Side-chain swaps in a nanobody against a Desulfobacteraceae response regulator

The target is a DNA-binding response regulator from a Desulfobacteraceae bacterium, possibly just one domain of it: MPPKRKIRVIVVDDETHVRTLIKSVISTMNCDIVGEAGNGRDAVSLFDELKPNMMLLDINMPLKSGKQALSEIKKTHPNAFIIMLTSLTDRETIEDCMALGASGLIRKDLPLDDMREVIKQTWKAYRESLQ

The starting nanobody, with both chains numbered sequentially, is: QVQLVETGGGLVQAGGSLRLSCAASGRTFAMLTMAWFRQAPGTEREFVALIRISGSTEYADSVKGRFVISRDNDKNMAYLQMNSLKSEDTAIYYCGAAYFYYGASYFGAENVDYWGQGTQVTVSS

Structure prediction before any mutation:
């Protein structure tokens, strides 16, 4: 059987234990973690350098916020697929990120099955929009 | 940003069945927990059922075993199959959607980000 091509993923969060959790979710999927970052500046640089298929990007980082990084990446990579990671759950935050070009959001305390499903459904919708 | 439109309400005899549908607009359906609430005259809007993006569900005790919530992520639809209907099920049924709710705690109307306009269900004896 031919192997499926793996989705290349960068995980960005300023907390190491969150990155570990997200990587464990990604490891149950057909994905390769190709990079990690702990801040928005490095997130922008790594996206440009590695050109991943997907980035999981924390909103609340101390120096350059995830929203700032998202905006910068979308300016140079309009088709970037970026899912935001958040502890915040209010509608305004979600709608702001979607308006900046986010492909979706994941609340960091979701059960693993829910996280996987958000990633799968959002990726499917993204791939269909490219047609 | 998200608009919800319910269909399928109507008049039905006790013991009968009815299926409600909720169409969701927008591109965020993959992030939404979908829910049904209902409101009888003179009461507060009460939780009926929810379904998460993963497909996991929760039901109010009063409808467990009789109602089934489902979703179709390809069509941006949620459904409520209502079986063995009773007169006390008579109410306006509302589709609701919430981005972030996880059902570890009680899911109330205050957690809902978007509401539909509602559809009347009337169960006659």
């Amino acid at each position: 059987m031919p192997p499926k091509r793996k989705i290349r993923v960068i995980v960005v969060d300023d907390e190491t234990h969150v990155r570990t959790l997200i990587k464990s979710v990604i490891s149950t999927m057909n994905c390769d973690i190709v990079g990690e970052a702990g801040n928005g500046r490095d997130a922008v640089s790594l996206f440009d350098e590695l050109k991943p298929n997907m980035m999981l990007l924390d909103i609340n980082m101390p120096l350059k916020s995830g929203k700032q990084a998202l905006s910068e990446i979308k300016k140079t990579h309009p088709n970037a697929f970026i899912i935001m990671l958040t502890s915040l759950t209010d509608r305004e935050t979600i709608e702001d990120c979607m308006a900046l070009g986010a492909s979706g959001l994941i609340r960091k305390d979701l059960p693993l099955d829910d996280m996987r499903e958000v990633i799968k459904q959002t990726w499917k919708a993204y791939r269909e929009s490219l047609q | 940003q998200v608009q919800l439109v319910e269909t399928g309400g109507g008049l039905v005899q006790a013991g009968g069945s009815l299926r409600l549908s909720c169409a969701a607009s927008g591109r965020t359906f993959a992030m939404l927990t979908m829910a049904w609430f209902r409101q009888a005259p003179g009461t507060e809007r009460e939780f009926v059922a929810l379904i998460r993006i993963s497909g996991s569900t929760e039901y109010a005790d009063s409808v467990k075993g009789r109602f089934v919530i489902s979703r179709d992520n390809d069509k941006n639809m949620a459904y409520l199959q209502m079986n063995s209907l009773k007169s006390e099920d008579t109410a306006i049924y509302y589709c609701g959607a919430a981005y972030f709710y996880y059902g570890a705690s009680y899911f109330g109307a205050e957690n809902v980000d978007y509401w539909g306009q509602g559809t009347q269900v009337t169960v006659s004896s």

Every structure here, and every rise, fall or lack of change in affinity, is computed rather than measured.

The first design makes the swaps Phe100Asn and Tyr114Gln in the nanobody's CDR3. Phe100 rests against the target's Thr89, Asp90 and Arg107, while Tyr114 lies along target Arg91 and hydrogen-bonds to Glu95. Predicted affinity is far lower than for the starting baseline, and no reliable binding mode emerges. Smaller amides probably cannot replace the aromatic surface, though either swap could be responsible.

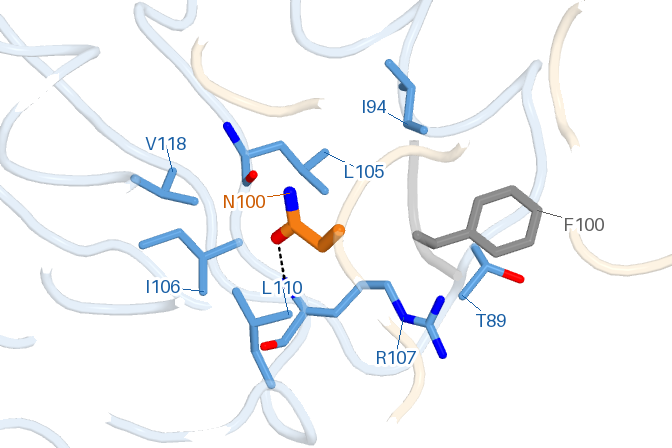
Phe100Asn near target Ile94, Leu105 and Arg107, with the old side chain gray, the new one orange and target residues blue. Only one of the repeated predictions is pictured each time, with dashes for its possible hydrogen bonds; the discussion ignores those that don't recur across predictions.

Met31His changes a CDR1 residue that sits against the target's strand at Gly104 and Leu105. This gives much lower predicted affinity and an uncertain pose. The spot likely suits a flexible, nonpolar chain better than a rigid, polar ring.

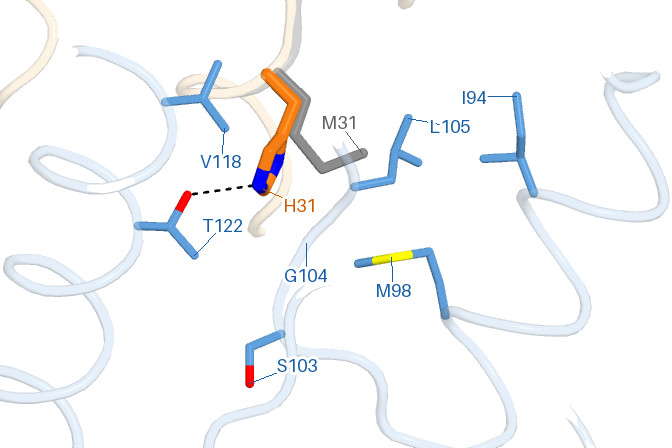
Met31His near target Ile94, Gly104 and Leu105.

Next come Ala30Val in CDR1 and Ser54Ala in CDR2. Ala30 touches target Gln121, and Ser54 meets target Asp113 and Asp114, hydrogen-bonding to the latter. Predicted affinity is higher, making this pair the baseline. Both positions keep their partners, and Ala54 bonds to Asp114 through its backbone, so the hydroxyl seems dispensable. The nanobody's Ile53, Asn73 and Phe100 also gain contacts with target Asp114, Glu117 and Leu105, respectively, suggesting a snugger fit overall.

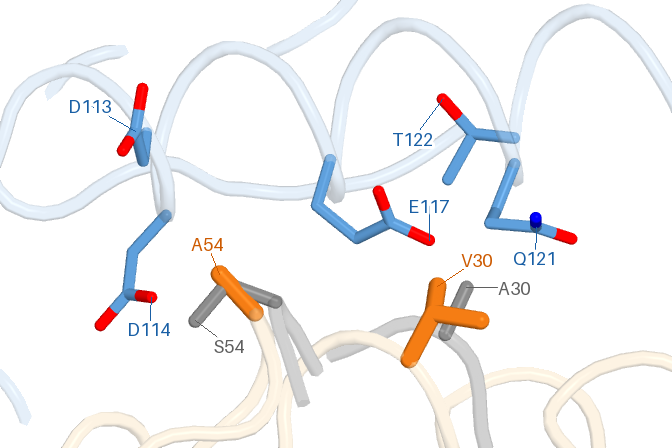
Ser54Ala and Ala30Val with target Asp113, Asp114 and Gln121.

Ile53Met in CDR2 is paired with Tyr101Trp in CDR3. Ile53 contacts the target helix at Asp114, Glu117 and Val118, whereas Tyr101 has no consistent partner. The result is higher predicted affinity, and both swaps carry forward. Met53 trades Glu117 for target Leu110, and the nanobody's Val30 picks up Val118. Methionine's reach toward a hydrophobic residue may help, but Trp101, although still without a regular contact, could contribute indirectly.

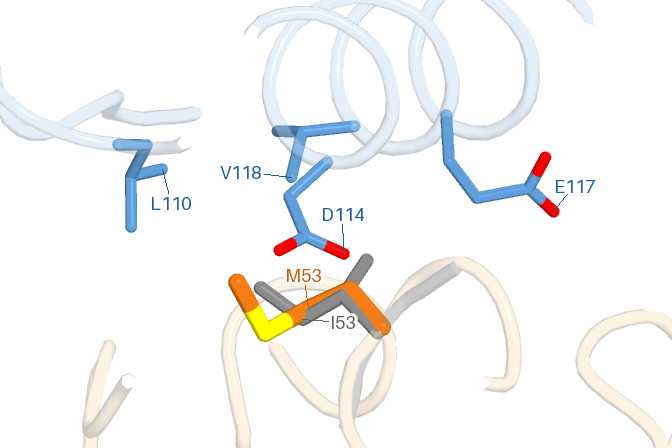
Ile53Met among target Leu110, Asp114, Glu117 and Val118.

Another design combines Val30Leu with Tyr102Val. Val30 lies against target Glu117, Val118 and Gln121; Tyr102, in CDR3, touches target Arg107, Asp109 and Pro111 and hydrogen-bonds to Asp109. Predicted affinity comes out lower. Leu30 shifts to target Gln121 and Thr122, Val102 meets Leu110 and Pro111, and the nanobody's Asn73 loses Glu117 and Gln121. Leucine may crowd the helix, though the lost Asp109 bonds are also a candidate.

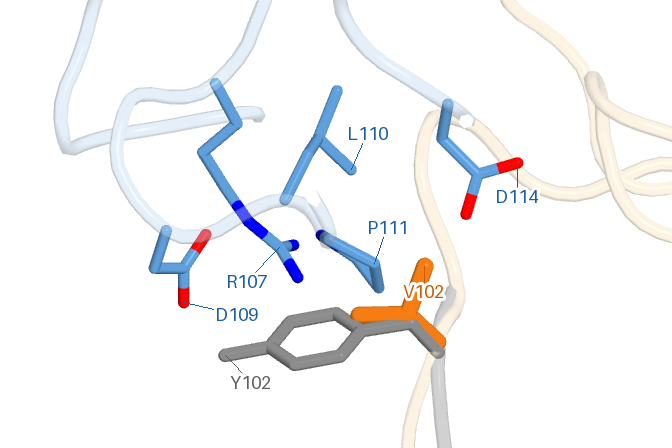
Tyr102Val beside target Arg107, Asp109, Leu110 and Pro111.

Met31Phe and Tyr99Ser alter the methionine facing target Gly104 and Leu105 and the CDR3 tyrosine covering target Arg91 and Ile94. Together they leave predicted affinity far lower, with no dependable pose. A ring may again fit poorly at 31, and serine probably leaves Ile94 exposed.

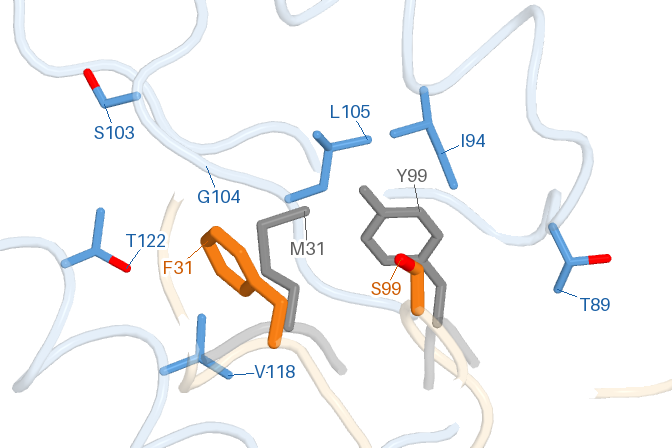
Met31Phe and Tyr99Ser near target Ile94, Gly104 and Leu105.

Tyr102Thr, on its own, replaces the tyrosine that spans target Arg107, Asp109 and Pro111. Predicted affinity is about the same, so the baseline stays. Thr102 hydrogen-bonds to target Arg107, while the nanobody's Met53 loses Leu110. The Asp109 bonds look replaceable, which points tentatively to leucine as the problem in the Val30Leu design.

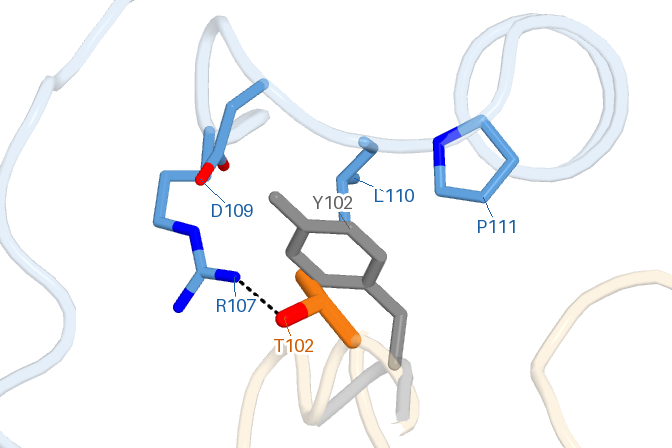
Tyr102Thr beside target Arg107, Asp109 and Pro111.

Arg52Leu and Tyr102Phe change a CDR2 arginine that only grazes target Asp114, plus the tyrosine bonded to target Asp109. Here predicted affinity is much lower, and the binder has no well-defined placement. The contacts explain little. Since position 102 tolerates threonine, Arg52 may matter for loop shape or for its charge near an acidic helix.

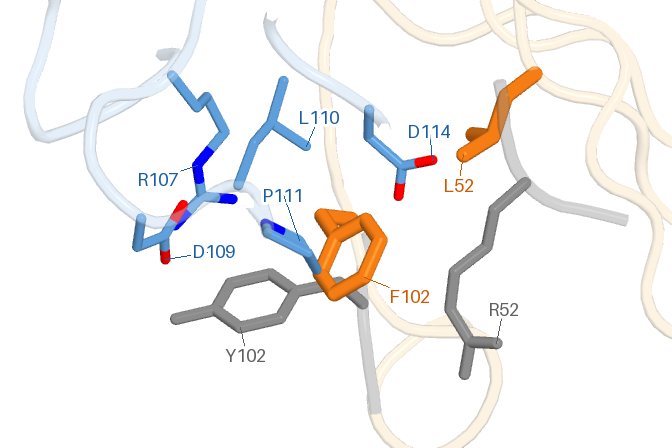
Tyr102Phe and Arg52Leu near target Asp109, Pro111 and Asp114.

Tyr99Gln with Phe100Leu replaces neighboring CDR3 rings. Tyr99 covers target Arg91 and Ile94, and Phe100 now nestles among target Ile94, Leu105, Ile106, Arg107 and Leu110, with a backbone hydrogen bond to Arg107. Far lower predicted affinity follows, without a trustworthy pose. This largely hydrophobic patch probably needs more surface than the replacements offer.

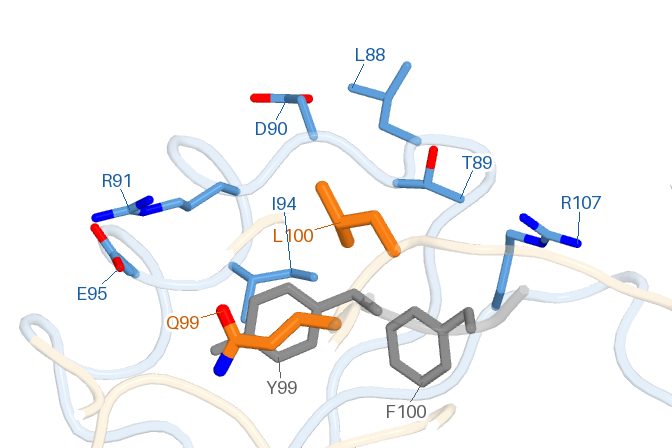
Phe100Leu and Tyr99Gln laid onto the baseline's pose, near target Arg91, Ile94 and Arg107.

In CDR1, Arg27Gly accompanies Val30Tyr. Arg27 leans on target Met98, and Val30 on target Glu117, Val118 and Gln121. Predicted affinity ends up much lower. Gly27 and the neighboring Thr28 both lose Met98, Tyr30 moves to target Gln121 and Thr122, and the nanobody's Asp113 no longer rests against Arg91. Extra bulk at 30, a looser loop, or both may displace CDR1.

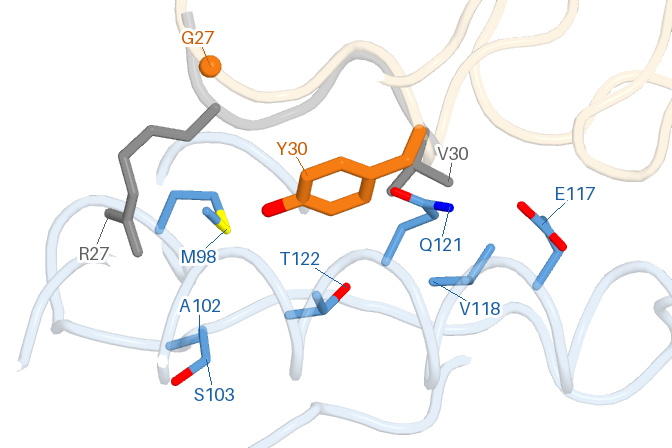
Val30Tyr and Arg27Gly near target Met98, Gln121 and Thr122.

Ala54Gly removes just the methyl group that touches target Asp113 and Asp114. Predicted affinity is far lower for it. The backbone hydrogen bond to Asp114 survives, but the close packing disappears. The methyl likely fills a small gap, and glycine may also make CDR2 too flexible.

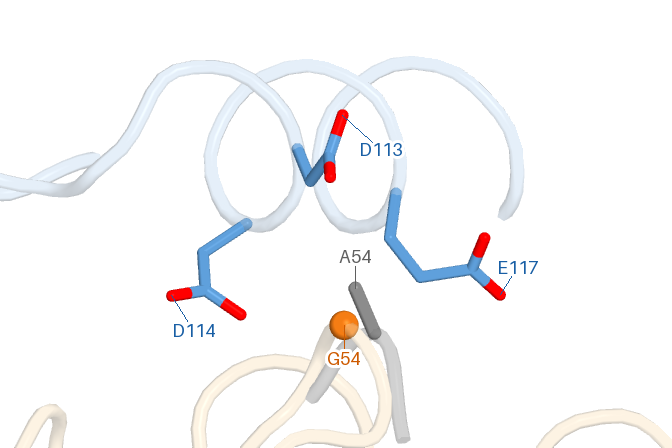
Ala54Gly beside target Asp113, Asp114 and Glu117.

Asp113Gln changes the nanobody's own Asp113, a CDR3 residue that lies against target Arg91 and bonds to it through the backbone. With this swap predicted affinity is higher, and it joins the baseline. Gln113 keeps those interactions and adds a hydrogen bond to the backbone of target Thr89, although the nanobody's Val30 loses Glu117 and Val118. The longer amide's reach apparently counts for more than a negative charge near Arg91.

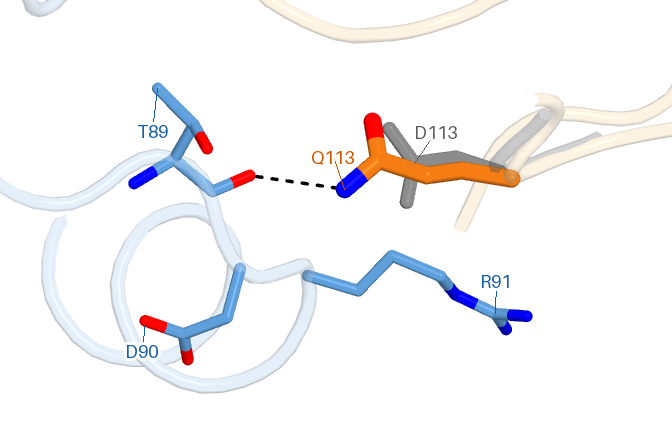
Asp113Gln with target Thr89, Asp90 and Arg91.

Val30Gly and Met31Leu come next. Val30 touches target Gln121, and Met31 reaches target Ile94, Gly104 and Leu105. The pair has much lower predicted affinity and no convincing pose. Glycine may loosen the loop, or branched leucine may not fit where methionine does.

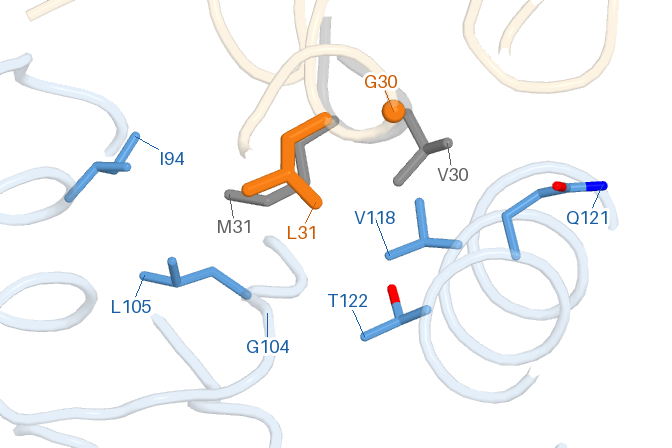
Met31Leu and Val30Gly near target Ile94, Leu105 and Gln121.

Ala54Gln is tried with Tyr99Phe. Ala54 sits against target Asp113, Asp114 and Glu117, and Tyr99 against target Ile94. Predicted affinity is far lower, and the nanobody docks differently. Gln54 now lies by target Arg91, Ile94, Glu95 and Met98, while Phe99 meets Glu117, Val118 and Gln121. Glutamine may be too large for the original site, though the missing tyrosine hydroxyl could matter too.

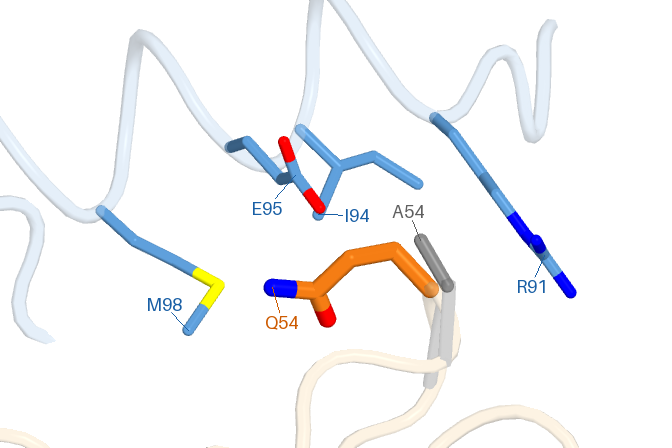
Ala54Gln near target Arg91, Ile94, Glu95 and Met98, with the old binder laid onto the new pose.

Tyr99Trp enlarges the ring resting on target Ile94. That leaves predicted affinity lower. Trp99 touches both Ile94 and Arg91, but the nanobody's Gln113 loses its backbone bond to Arg91, and Arg27 loses target Met98. The bigger ring seems to gain contact at the expense of other loop residues.

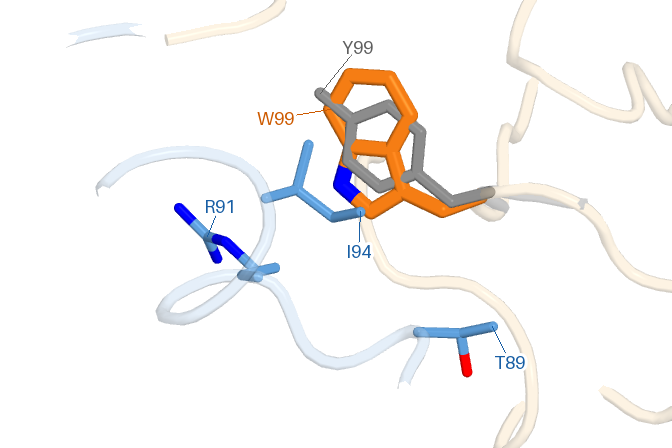
Tyr99Trp beside target Thr89, Arg91 and Ile94.

Phe100Tyr is combined with Tyr102Thr. Phe100 contacts target Thr89, Ile94, Leu105, Ile106, Arg107 and Leu110, while Tyr102 now touches only target Pro111. Predicted affinity is much lower. Tyr100 loses Ile94, Leu105, Ile106 and the backbone bond to Arg107, and Thr102 has no lasting partner. The nanobody's Gln1 also lets go of Arg91, though Val30 regains Glu117 and Val118. Because Tyr102Thr was neutral on an earlier baseline, the likelier cause is the new hydroxyl at 100 meeting a hydrophobic pocket.

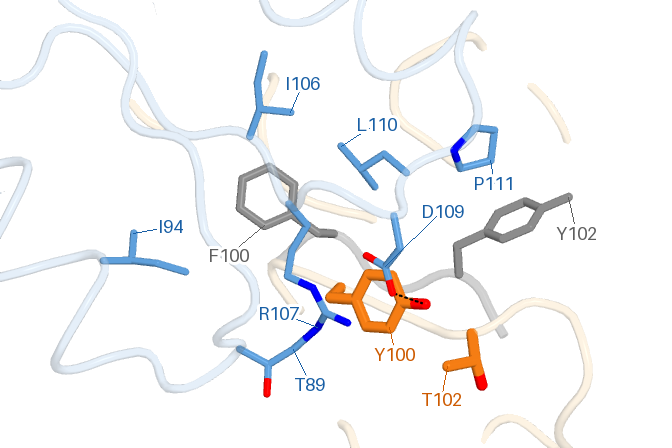
Phe100Tyr and Tyr102Thr near target Ile94, Ile106, Arg107 and Pro111.

The best design overall carries Ala30Val, Ile53Met, Ser54Ala, Tyr101Trp and Asp113Gln. It has a confidently modelled interface and far higher predicted affinity than the start: QVQLVETGGGLVQAGGSLRLSCAASGRTFVMLTMAWFRQAPGTEREFVALIRMAGSTEYADSVKGRFVISRDNDKNMAYLQMNSLKSEDTAIYYCGAAYFWYGASYFGAENVQYWGQGTQVTVSS

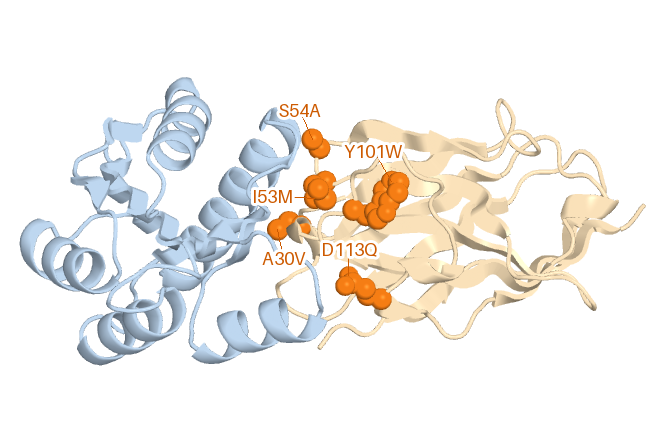
The final complex, target pale blue and nanobody pale orange, with side chains that differ from the start as orange spheres.

For this target, the predictions favor a nonpolar center, with the nanobody's Met31 and Phe100 against target Ile94 and the strand around Leu105, and Tyr99 over Ile94. Along the target helix from Asp113 to Gln121, they favor compact Val30 and Ala54 with flexible Met53. Around the edge, the favored design has Gln113 bonding to target Thr89 and Arg91, Tyr114 to Glu95 and Asn73 to Glu117. Its Asp74 forms a salt bridge with target Lys124, and Arg27 and Thr28 cover target Met98.

The predictions argue against histidine at 31, glycine at 54 and tryptophan at 99. Less certainly, since the swaps came in pairs, they also discourage bulk at 30 or 54, polar or smaller residues at 100, and removing Arg52. Position 102 looks the most forgiving.